The target is a cupin domain-containing protein from Nocardiaceae, possibly a single domain of it.

Target sequence: MTSREKMLVARRVVVGTDNEGRSAVIVDDTATPATVRPNGAALHELWRQRNFPATAGDDGYSHSEMDVVAPGNGTVVRTYTLPPESAVDGGSSAQGLHTSDSLFVITVVSGRIRVDLEVGGADLEMGESIVLPGSMHDMRNVSDAPATLVYTAFHLQQ

Starting minibinder sequence: GSISAEVLVDLAREVLEELGLDPDDFEVKVREIKEDDIGAAGRELAVAVKDRDTNSWFQIIVDGMSEEEIREALRENLEALIEEKRRRR

In silico complex, binder last:
């Protein structure tokens, strides 16, 4: 991972208000929590909103609960880092096509991602985005280097 | 078989000691997770470790992993968590 790629994944800044009601940095850390899957893929949660819309003063940056949950009636913003399939026994696409009750807005922030669909797919480079509104998909890293995306997930009412 | 929660807690505390850390400075927790927003069905088991000083934490989903694989994943993630703490000083 390059220093720039590491910085894009590693640092989170959250702004709130100080004791005098002024805008100020209240969190400057590496994105936590981290959830690591057996194949080495990792999730870092940047923000969790339990209800939609957000309420001013929400503490969605707090991670004391040590869990990973679906967005429910709110939203979550996470990074997702995938190792290359060449570094994973059986390949990263072992999950197969799947969906959930979520609207995903996804941007690649480093590396390259293949998204397989029921018909065709998309290859995304750094800076490119895909929207998945409850769609069957499978995220793969077919390159030879780690890849990272940022996604926002919203509850999708069926 | 499956690895028990007691064994997972013991593994995490052992790795903390191997790294020269006091396990009592960390919270170790094992729980079942349902995670359906990125492609897993059913129940998954995770071991979570939190640094009580910083509230930084990670968890490892352990389904299908050997004890050796879990130990290595714990070490790698603890090393990253410690390095981040040092960087922020």
């Amino acid at each position: 991972m390059t220093s720039r790629e590491k910085m894009l994944v590693a640092r989170r800044v959250v702004v709130g208000t100080d004791n005098e009601g002024r805008s100020a940095v209240i969190v400057d850390d590496t994105a936590t929590p981290a959830t690591v899957r057996p194949n080495g893929a990792a999730l870092h949660e940047l923000w969790r909103q339990r209800n939609f819309p957000a309420t001013a003063g929400d503490d969605g940056y707090s991670h004391s609960e040590m869990d990973v949950v679906a967005p429910g009636n709110g939203t979550v913003v996470r990074t997702y880092t995938l190792p290359p399939e060449s570094a994973v026994d059986g390949g990263s696409s072992a999950q197969g096509l799947h969906t959930s009750d979520s609207l995903f807005v996804i941007t690649v922030v480093s590396g390259r991602i293949r998204v397989d669909l029921e018909v065709g797919g998309a290859d995304l480079e750094m800076g490119e985005s895909i929207v998945l509104p409850g769609s069957m998909h499978d995220m793969r890293n077919v390159s030879d280097a780690p890849a990272t995306l940022v996604y926002t997930a919203f509850h999708l009412q069926q | 078989g499956s690895i028990s929660a007691e064994v997972l807690v013991d593994l995490a505390r052992e790795v903390l000691e191997e790294l020269g850390l006091d396990p009592d400075d960390f919270e170790v927790k094992v729980r079942e997770i349902k995670e359906d927003d990125i492609g897993a069905a059913g129940r998954e088991l995770a071991v979570a470790v939190k640094d009580r000083d910083t509230n930084s934490w990670f968890q490892i989903i352990v389904d299908g992993m050997s004890e050796e694989e879990i130990r290595e994943a714990l070490r790698e993630n603890l090393e990253a968590l410690i390095e981040e703490k040092r960087r922020r000083r």

Every structure and outcome here comes from prediction, with no binding measured in the laboratory.

## Variant 1: the second helix

N77R with A80I is predicted to be beneficial. Binder Asn77 only grazes target Val36, whereas arginine lies against it and hydrogen-bonds to target His44. Ile80 reaches target Leu8 and Ala31, where alanine has no steady contact. The longer side chains probably close a gap beside this helix, though their contributions cannot be separated. This variant becomes the reference.

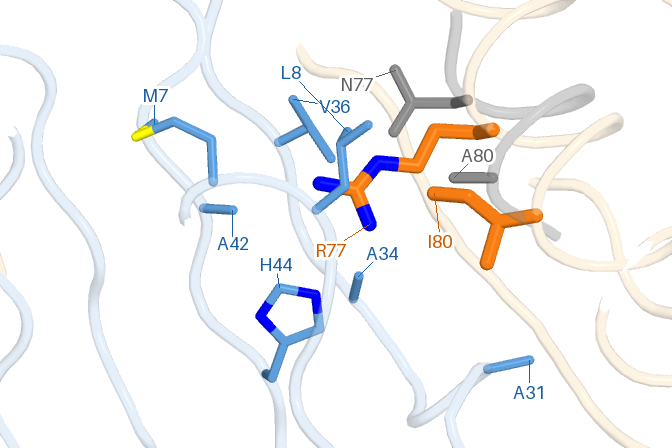
N77R and A80I near target Leu8, Ala31, Val36 and His44, with old side chains gray, new ones orange and target residues blue. Dashes in these pictures mark polar contacts in a single prediction; the text counts only contacts that most of the models share.

## Variant 2: third strand and helix end

With F58H, I61L, R87Y and R88N, predicted affinity is far lower. No reliable complex emerges, so only the old contacts can be read. In the reference, binder Phe58 rests on target Ala34, and Ile61 pairs with the target backbone at Val36. Binder Arg87 skims target Thr30, and Arg88 hydrogen-bonds to the target backbone at Asp28. Disturbed strand pairing is one possible explanation.

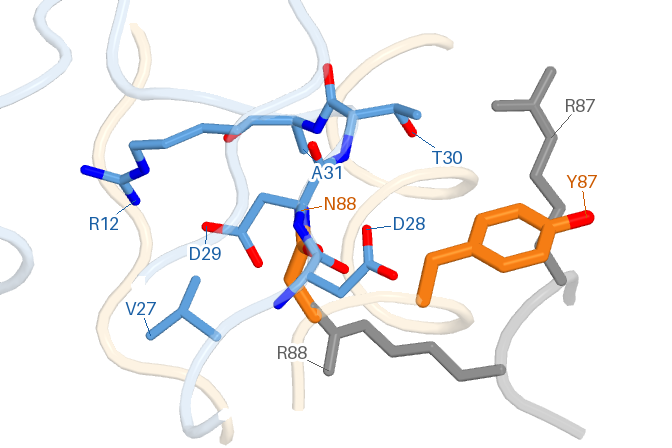
R87Y and R88N near target Asp28, Asp29 and Thr30, with the variant laid onto the earlier pose.

## Variant 3: two neighboring aromatics

The pair W57M and F58Q is predicted to be deleterious. Binder Met57 keeps the backbone pairing with target Ala34 but loses tryptophan's contact with target Met66 and its hydrogen bond to the target's His63 backbone. Gln58 hardly reaches target Ala34. Flexible chains probably cover this surface less well than rings.

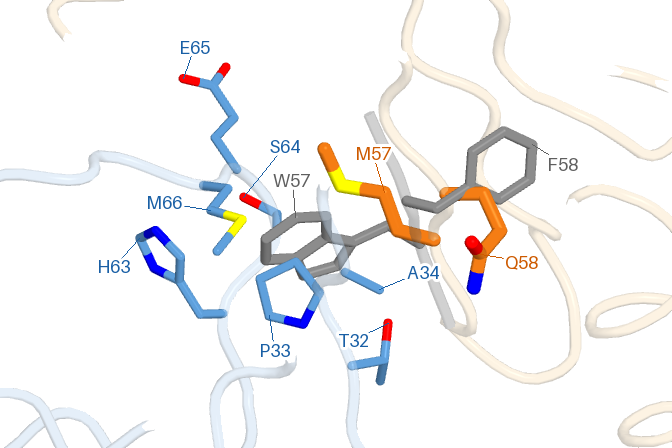
W57M and F58Q beside target Pro33, Ala34, His63 and Met66.

## Variant 4: first and third strands

Combining R31K, D37N, Q59E and I61T is predicted to weaken binding. The pose shifts, and binder Lys31 and Asn37 lose the salt bridges to target Asp67 and Arg78, respectively. Glu59 drops a hydrogen bond to the target's Met66 backbone, and the smaller Thr61 no longer covers target Thr35 and Pro38. Any of these losses could matter.

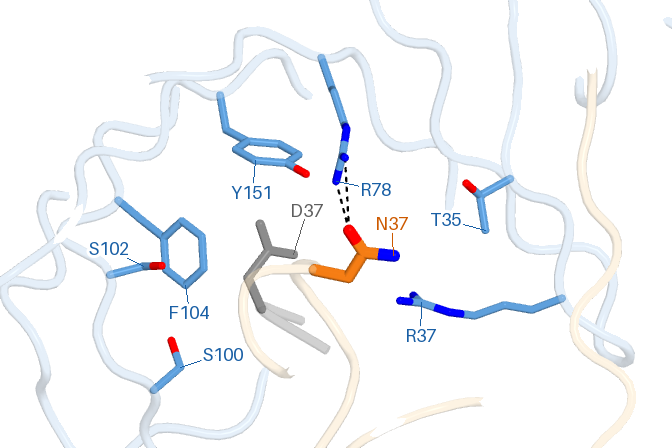
D37N among target Arg37, Arg78 and Phe104.

## Variant 5: charges on the first strand

R31Q plus E35R is predicted to be harmful. Binder Gln31 gives up arginine's salt bridge to target Asp67 and hydrogen bond to the target's Met66 backbone. Arg35 leaves target Val69 and hydrogen-bonds to target Gln95, but sits close to target Arg37. A lost attraction and a new repulsion plausibly add up.

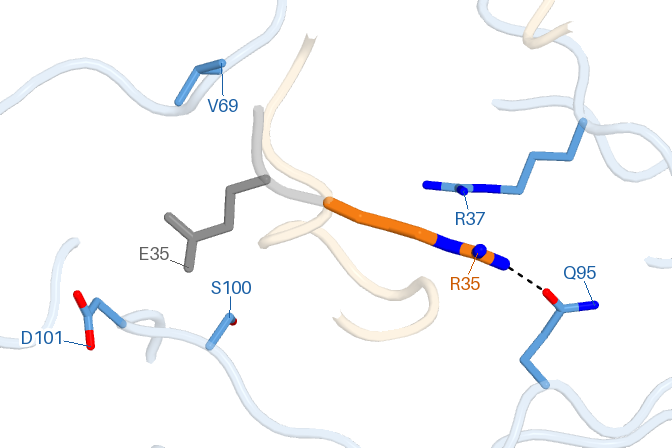
E35R near target Arg37, Val69 and Gln95.

## Variant 6: around the loop

A variant carrying E35V, I38P, A40F and R77Y is predicted to bind better. Binder Ile38 meets target Tyr80 and Tyr151; proline adds target Phe104, Ile106 and Met139, and its backbone hydrogen bond moves from target His98 to His137. Phe40 spreads over target Arg37, Ala94 and Gln95, where alanine touches target His98. Val35 meets target Val68 instead of Val69, and Tyr77 lies on target Ala34 and Val36.

Fuller nonpolar burial is a likely reason, although no substitution is tested alone. All four carry forward in the new reference.

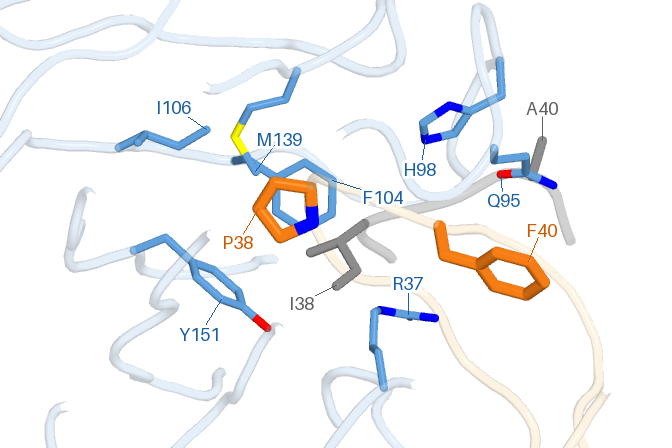
I38P and A40F among target Arg37, Gln95, Phe104, Ile106, Met139 and Tyr151.

## Variant 7: across the sheet

Predicted affinity is much lower with K29H, R31Y, A41L and Q59M. Binder His29 still meets target Met66, but Tyr31 cannot make the salt bridge to target Asp67. Met59 loses glutamine's hydrogen bonds to target Thr35 and the Met66 backbone. Leu41 contacts target Gln95 and His98, without alanine's backbone hydrogen bond. Binder Lys34 also unpairs from target Val68, so added nonpolar contact apparently fails to repay the polar losses.

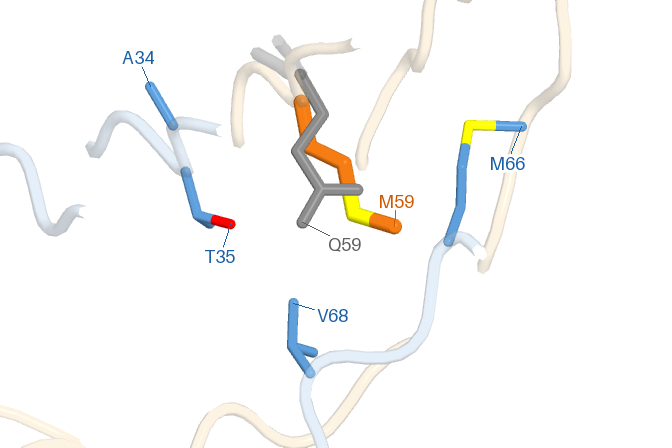
Q59M beside target Thr35, Met66 and Val68.

## Variant 8: sheet and helix

K34V, F40Q, A41H and E84K together are predicted to be deleterious. Binder Val34 lacks lysine's backbone hydrogen bonds to target Asp67 and Val68, and Gln40 only brushes the surface that phenylalanine covers. His41 keeps the backbone bond to target Gln95. Lys84 gains a salt bridge to target Asp29, seemingly too little to compensate.

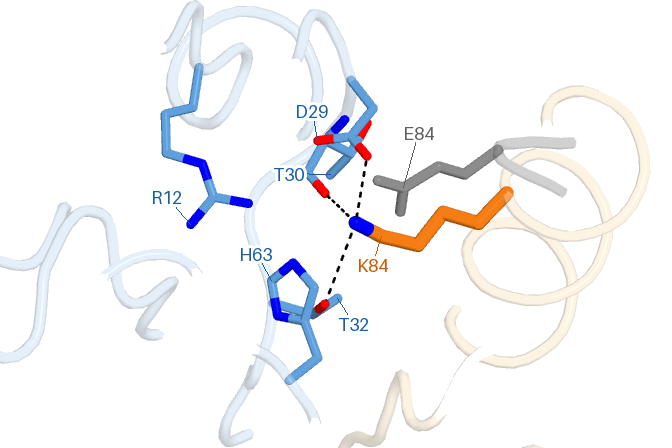
E84K near target Asp29 and Thr30, with the old binder laid onto the new pose.

## Variant 9: either side of the loop

The binder is predicted to bind worse with D36N and F40R. Its Asp36 pairs with the target backbone at Val68 and hydrogen-bonds to target Ser100, Ser102 and the backbone of Asp101 and Ser102. Asparagine replaces this network with a bond to target Asp101, suggesting that the carboxylate matters. Binder Arg40 loses target Ala94 and Gln95 and brings positive charge beside target Arg37.

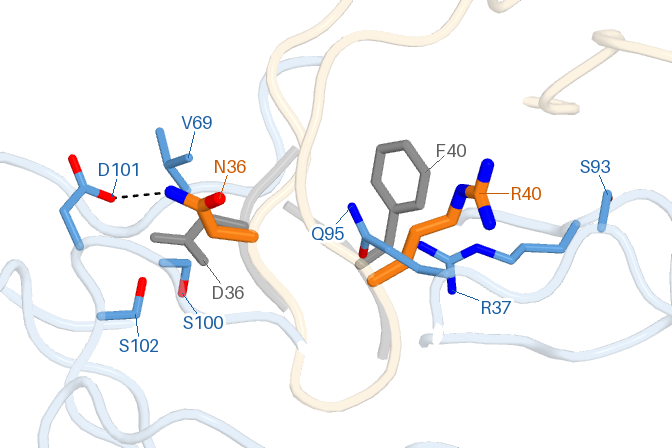
D36N and F40R near target Arg37, Ser100, Asp101 and Ser102.

## Variant 10: first helix and second strand

E17R with K50F is predicted to be helpful. Binder position 17 has no steady target contact before or after. Phe50 settles against target Ser64, which lysine scarcely reaches. The ring is the more visible explanation, but an indirect effect of the charge reversal remains possible. Both substitutions enter the reference.

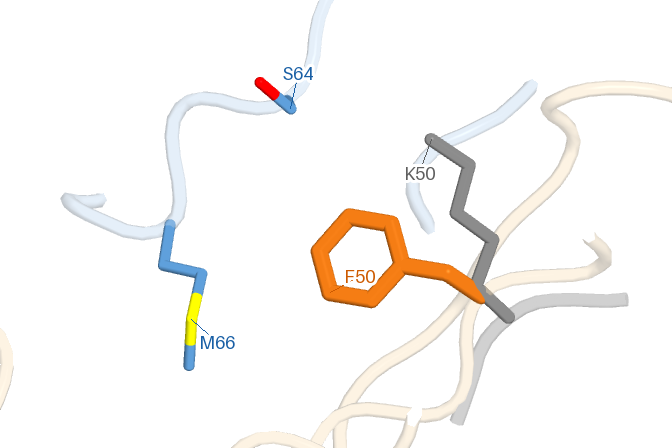
K50F beside target Ser64 and Met66.

## Variant 11: positions 61 and 88

I61E and R88K are predicted to be strongly deleterious. Binder Glu61 keeps isoleucine's contacts and adds a salt bridge to target Arg37, while Lys88 largely withdraws from target Asp29. Elsewhere, binder Arg31 loses target Met66 and Asp67. The local contacts do not readily explain so large a drop; partly burying a carboxylate may cost more than the bridge returns.

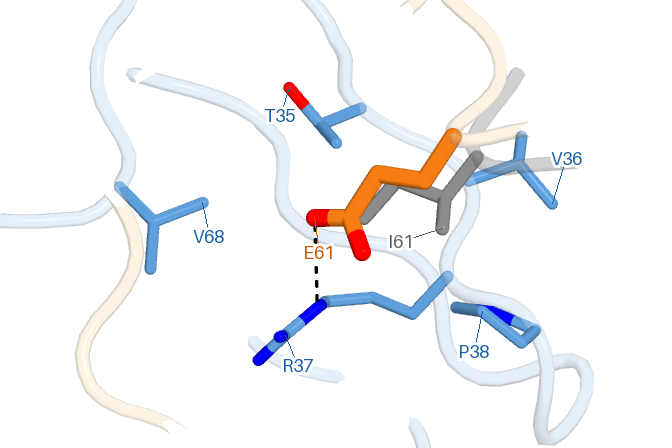
I61E beside target Thr35, Arg37 and Pro38.

## Variant 12: positions 56 and 88

With S56A and R88W, predicted affinity is lower. Binder Ala56 touches target Thr32 just as serine does, and Trp88 adds target Asp28 to arginine's contact with target Asp29. Further up the helix, binder Glu76 and Tyr77 lose contacts with target Leu8. A bulky ring may suit this acidic patch poorly and unsettle the helix.

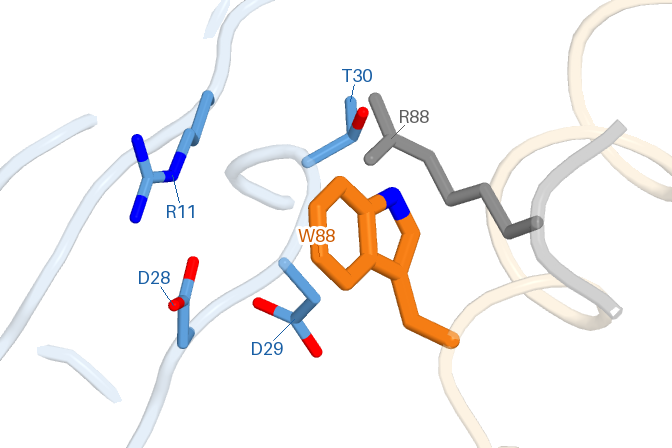
R88W near target Asp28 and Asp29, with the old binder laid onto the new pose.

## Variant 13: positions 34 and 38

The variant with K34E and P38Q is predicted to bind much worse. Binder Glu34 retains its backbone bonds but puts negative charge beside target Asp67. Gln38 loses proline's contacts with target Ile106, Tyr151 and His137, and neighboring Phe40 slips off target Ala94 and Gln95. Charge repulsion and a polar amide in a hydrophobic pocket could both contribute.

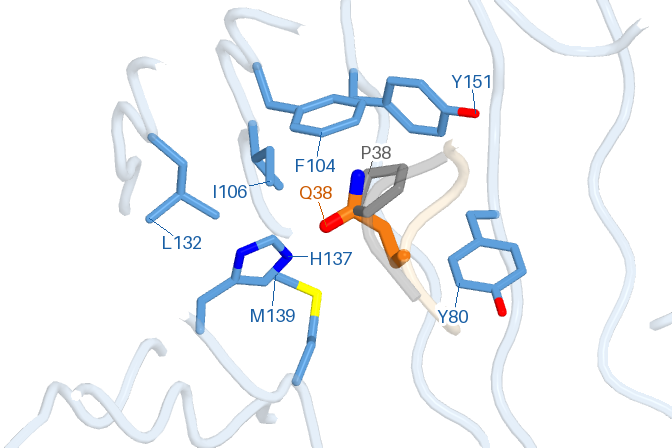
P38Q among target Tyr80, Phe104, Ile106, Met139 and Tyr151.

## Variant 14: along the first strand

I33Y plus D37N is predicted to be very harmful. Binder Tyr33 meets target Asp67 instead of Met66, and Asn37 loses aspartate's contacts with target Leu43 and Tyr80. Binder Lys34 also gives up its backbone bonds, suggesting a loosened strand. D37N appears in variant 4 too, but never alone.

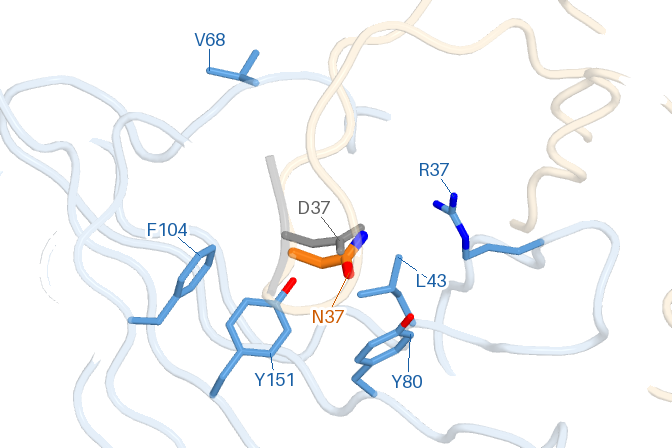
D37N near target Leu43, Val68 and Tyr80.

## Variant 15: nonpolar replacements

Predicted affinity falls steeply with R31M, P38F, F40L and W57V. Binder Met31 loses the salt bridge to target Asp67, and Leu40 retains only target Gln95. Val57 abandons tryptophan's contacts with target His63, Ser64 and Glu65. Phe38 reaches further across the pocket, to target Leu149, yet nearby binder Asp36 and Ala41 lose hydrogen bonds. The ring may be too large, though the other losses could suffice.

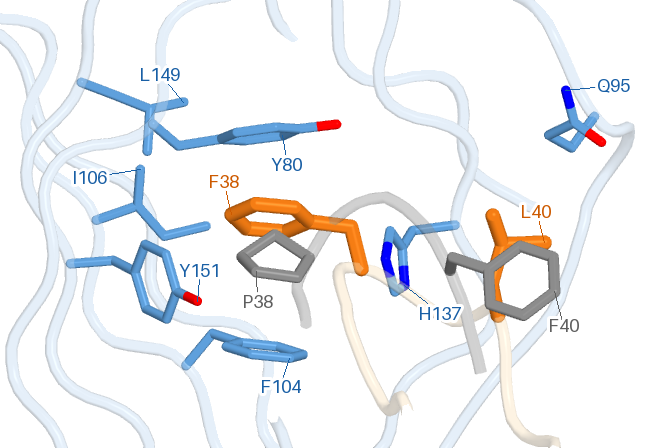
P38F and F40L among target Gln95, Phe104, Ile106, Leu149 and Tyr151.

## Variant 16: four separate sites

D37T, E44P, F58Y and E76H are predicted to be highly deleterious in combination. The variant cannot be placed with confidence. In the reference, binder Glu44 and Glu76 form salt bridges with target Arg37 and Arg4, respectively, while Asp37 meets target Leu43 and Tyr80, and Phe58 meets target Ala34. Both bridging carboxylates are removed, and proline may also distort the second strand.

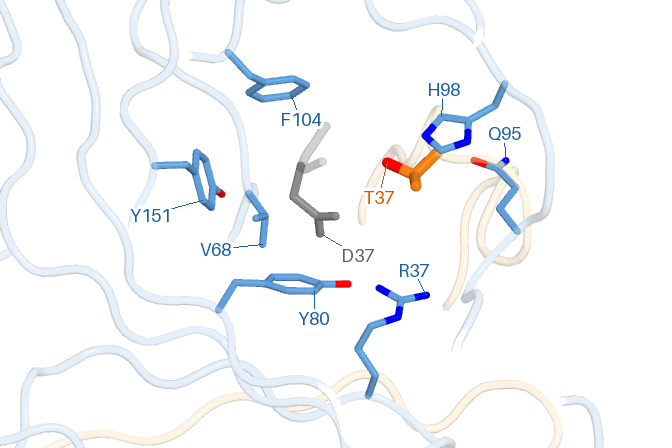
D37T near target Arg37, Tyr80 and Phe104, with the variant laid onto the earlier pose.

## Variant 17: positions 36 and 50

D36E with F50K is predicted to bind far worse. Binder Glu36 still hydrogen-bonds to target Ser102, but loses the bonds to target Ser100 and Val68 and approaches the like-charged target Asp101. Lys50 lets go of target Ser64. Alongside variant 9, this suggests that position 36 needs aspartate's length as well as its charge.

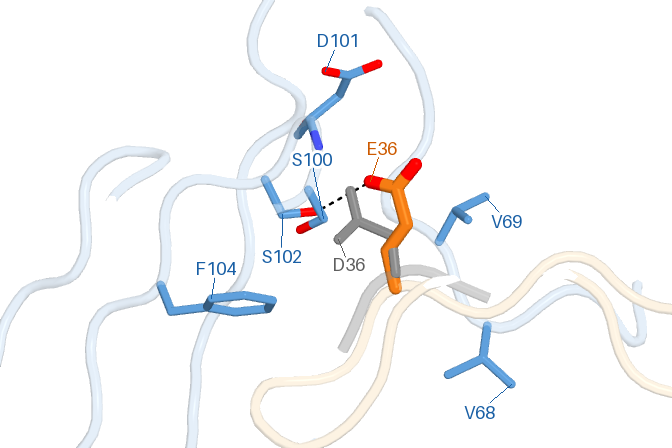
D36E near target Val68, Ser100, Asp101 and Ser102.

## What the predictions favor

The best design is variant 10, with a confidently modelled interface and much higher predicted affinity than the start. It carries E17R, E35V, I38P, A40F, K50F, N77Y and A80I.

Final sequence: GSISAEVLVDLAREVLRELGLDPDDFEVKVREIKVDDPGFAGRELAVAVFDRDTNSWFQIIVDGMSEEEIREALREYLEILIEEKRRRR

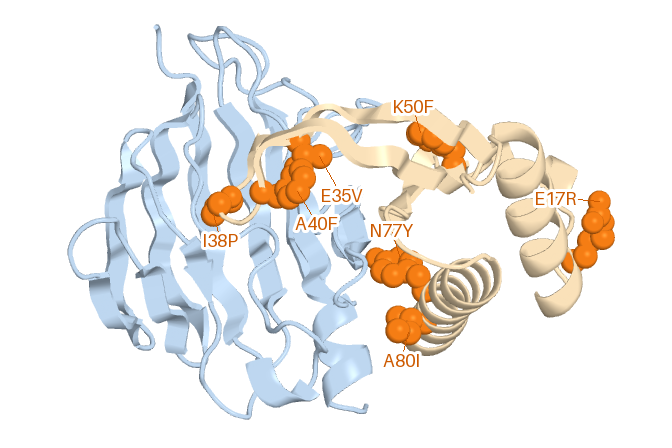
The whole final complex, with the target pale blue, the binder pale orange and side chains that differ from the start as orange spheres.

Since substitutions always come in groups, preferences at single positions are inferences. The predictions favor backbone pairing on two fronts: binder Trp57, Gln59 and Ile61 along target Ala34 to Val36, and binder Lys34 and Asp36 at target Val68. Between the binder's first two strands, compact, nonpolar Pro38 suits the pocket of target Phe104, Ile106, Met139 and Tyr151.

Aromatic rings are favored at binder positions 40, 50, 57, 58 and 77, with isoleucine at 61 and 80. Polar groups are best kept where they have partners: binder Arg31 with target Asp67, Asp36 with target Ser100 and Ser102, Glu44 with target Arg37, Gln59 with target Thr35, and Glu76 with target Arg4.

The predictions disfavor positive charge at binder 35 or 40, beside target Arg37, and negative charge at binder 34, beside target Asp67. They also argue against replacing binder Asp36 or Asp37, putting glutamine or phenylalanine at 38, or trading the nonpolar side chain at 61 for a salt bridge.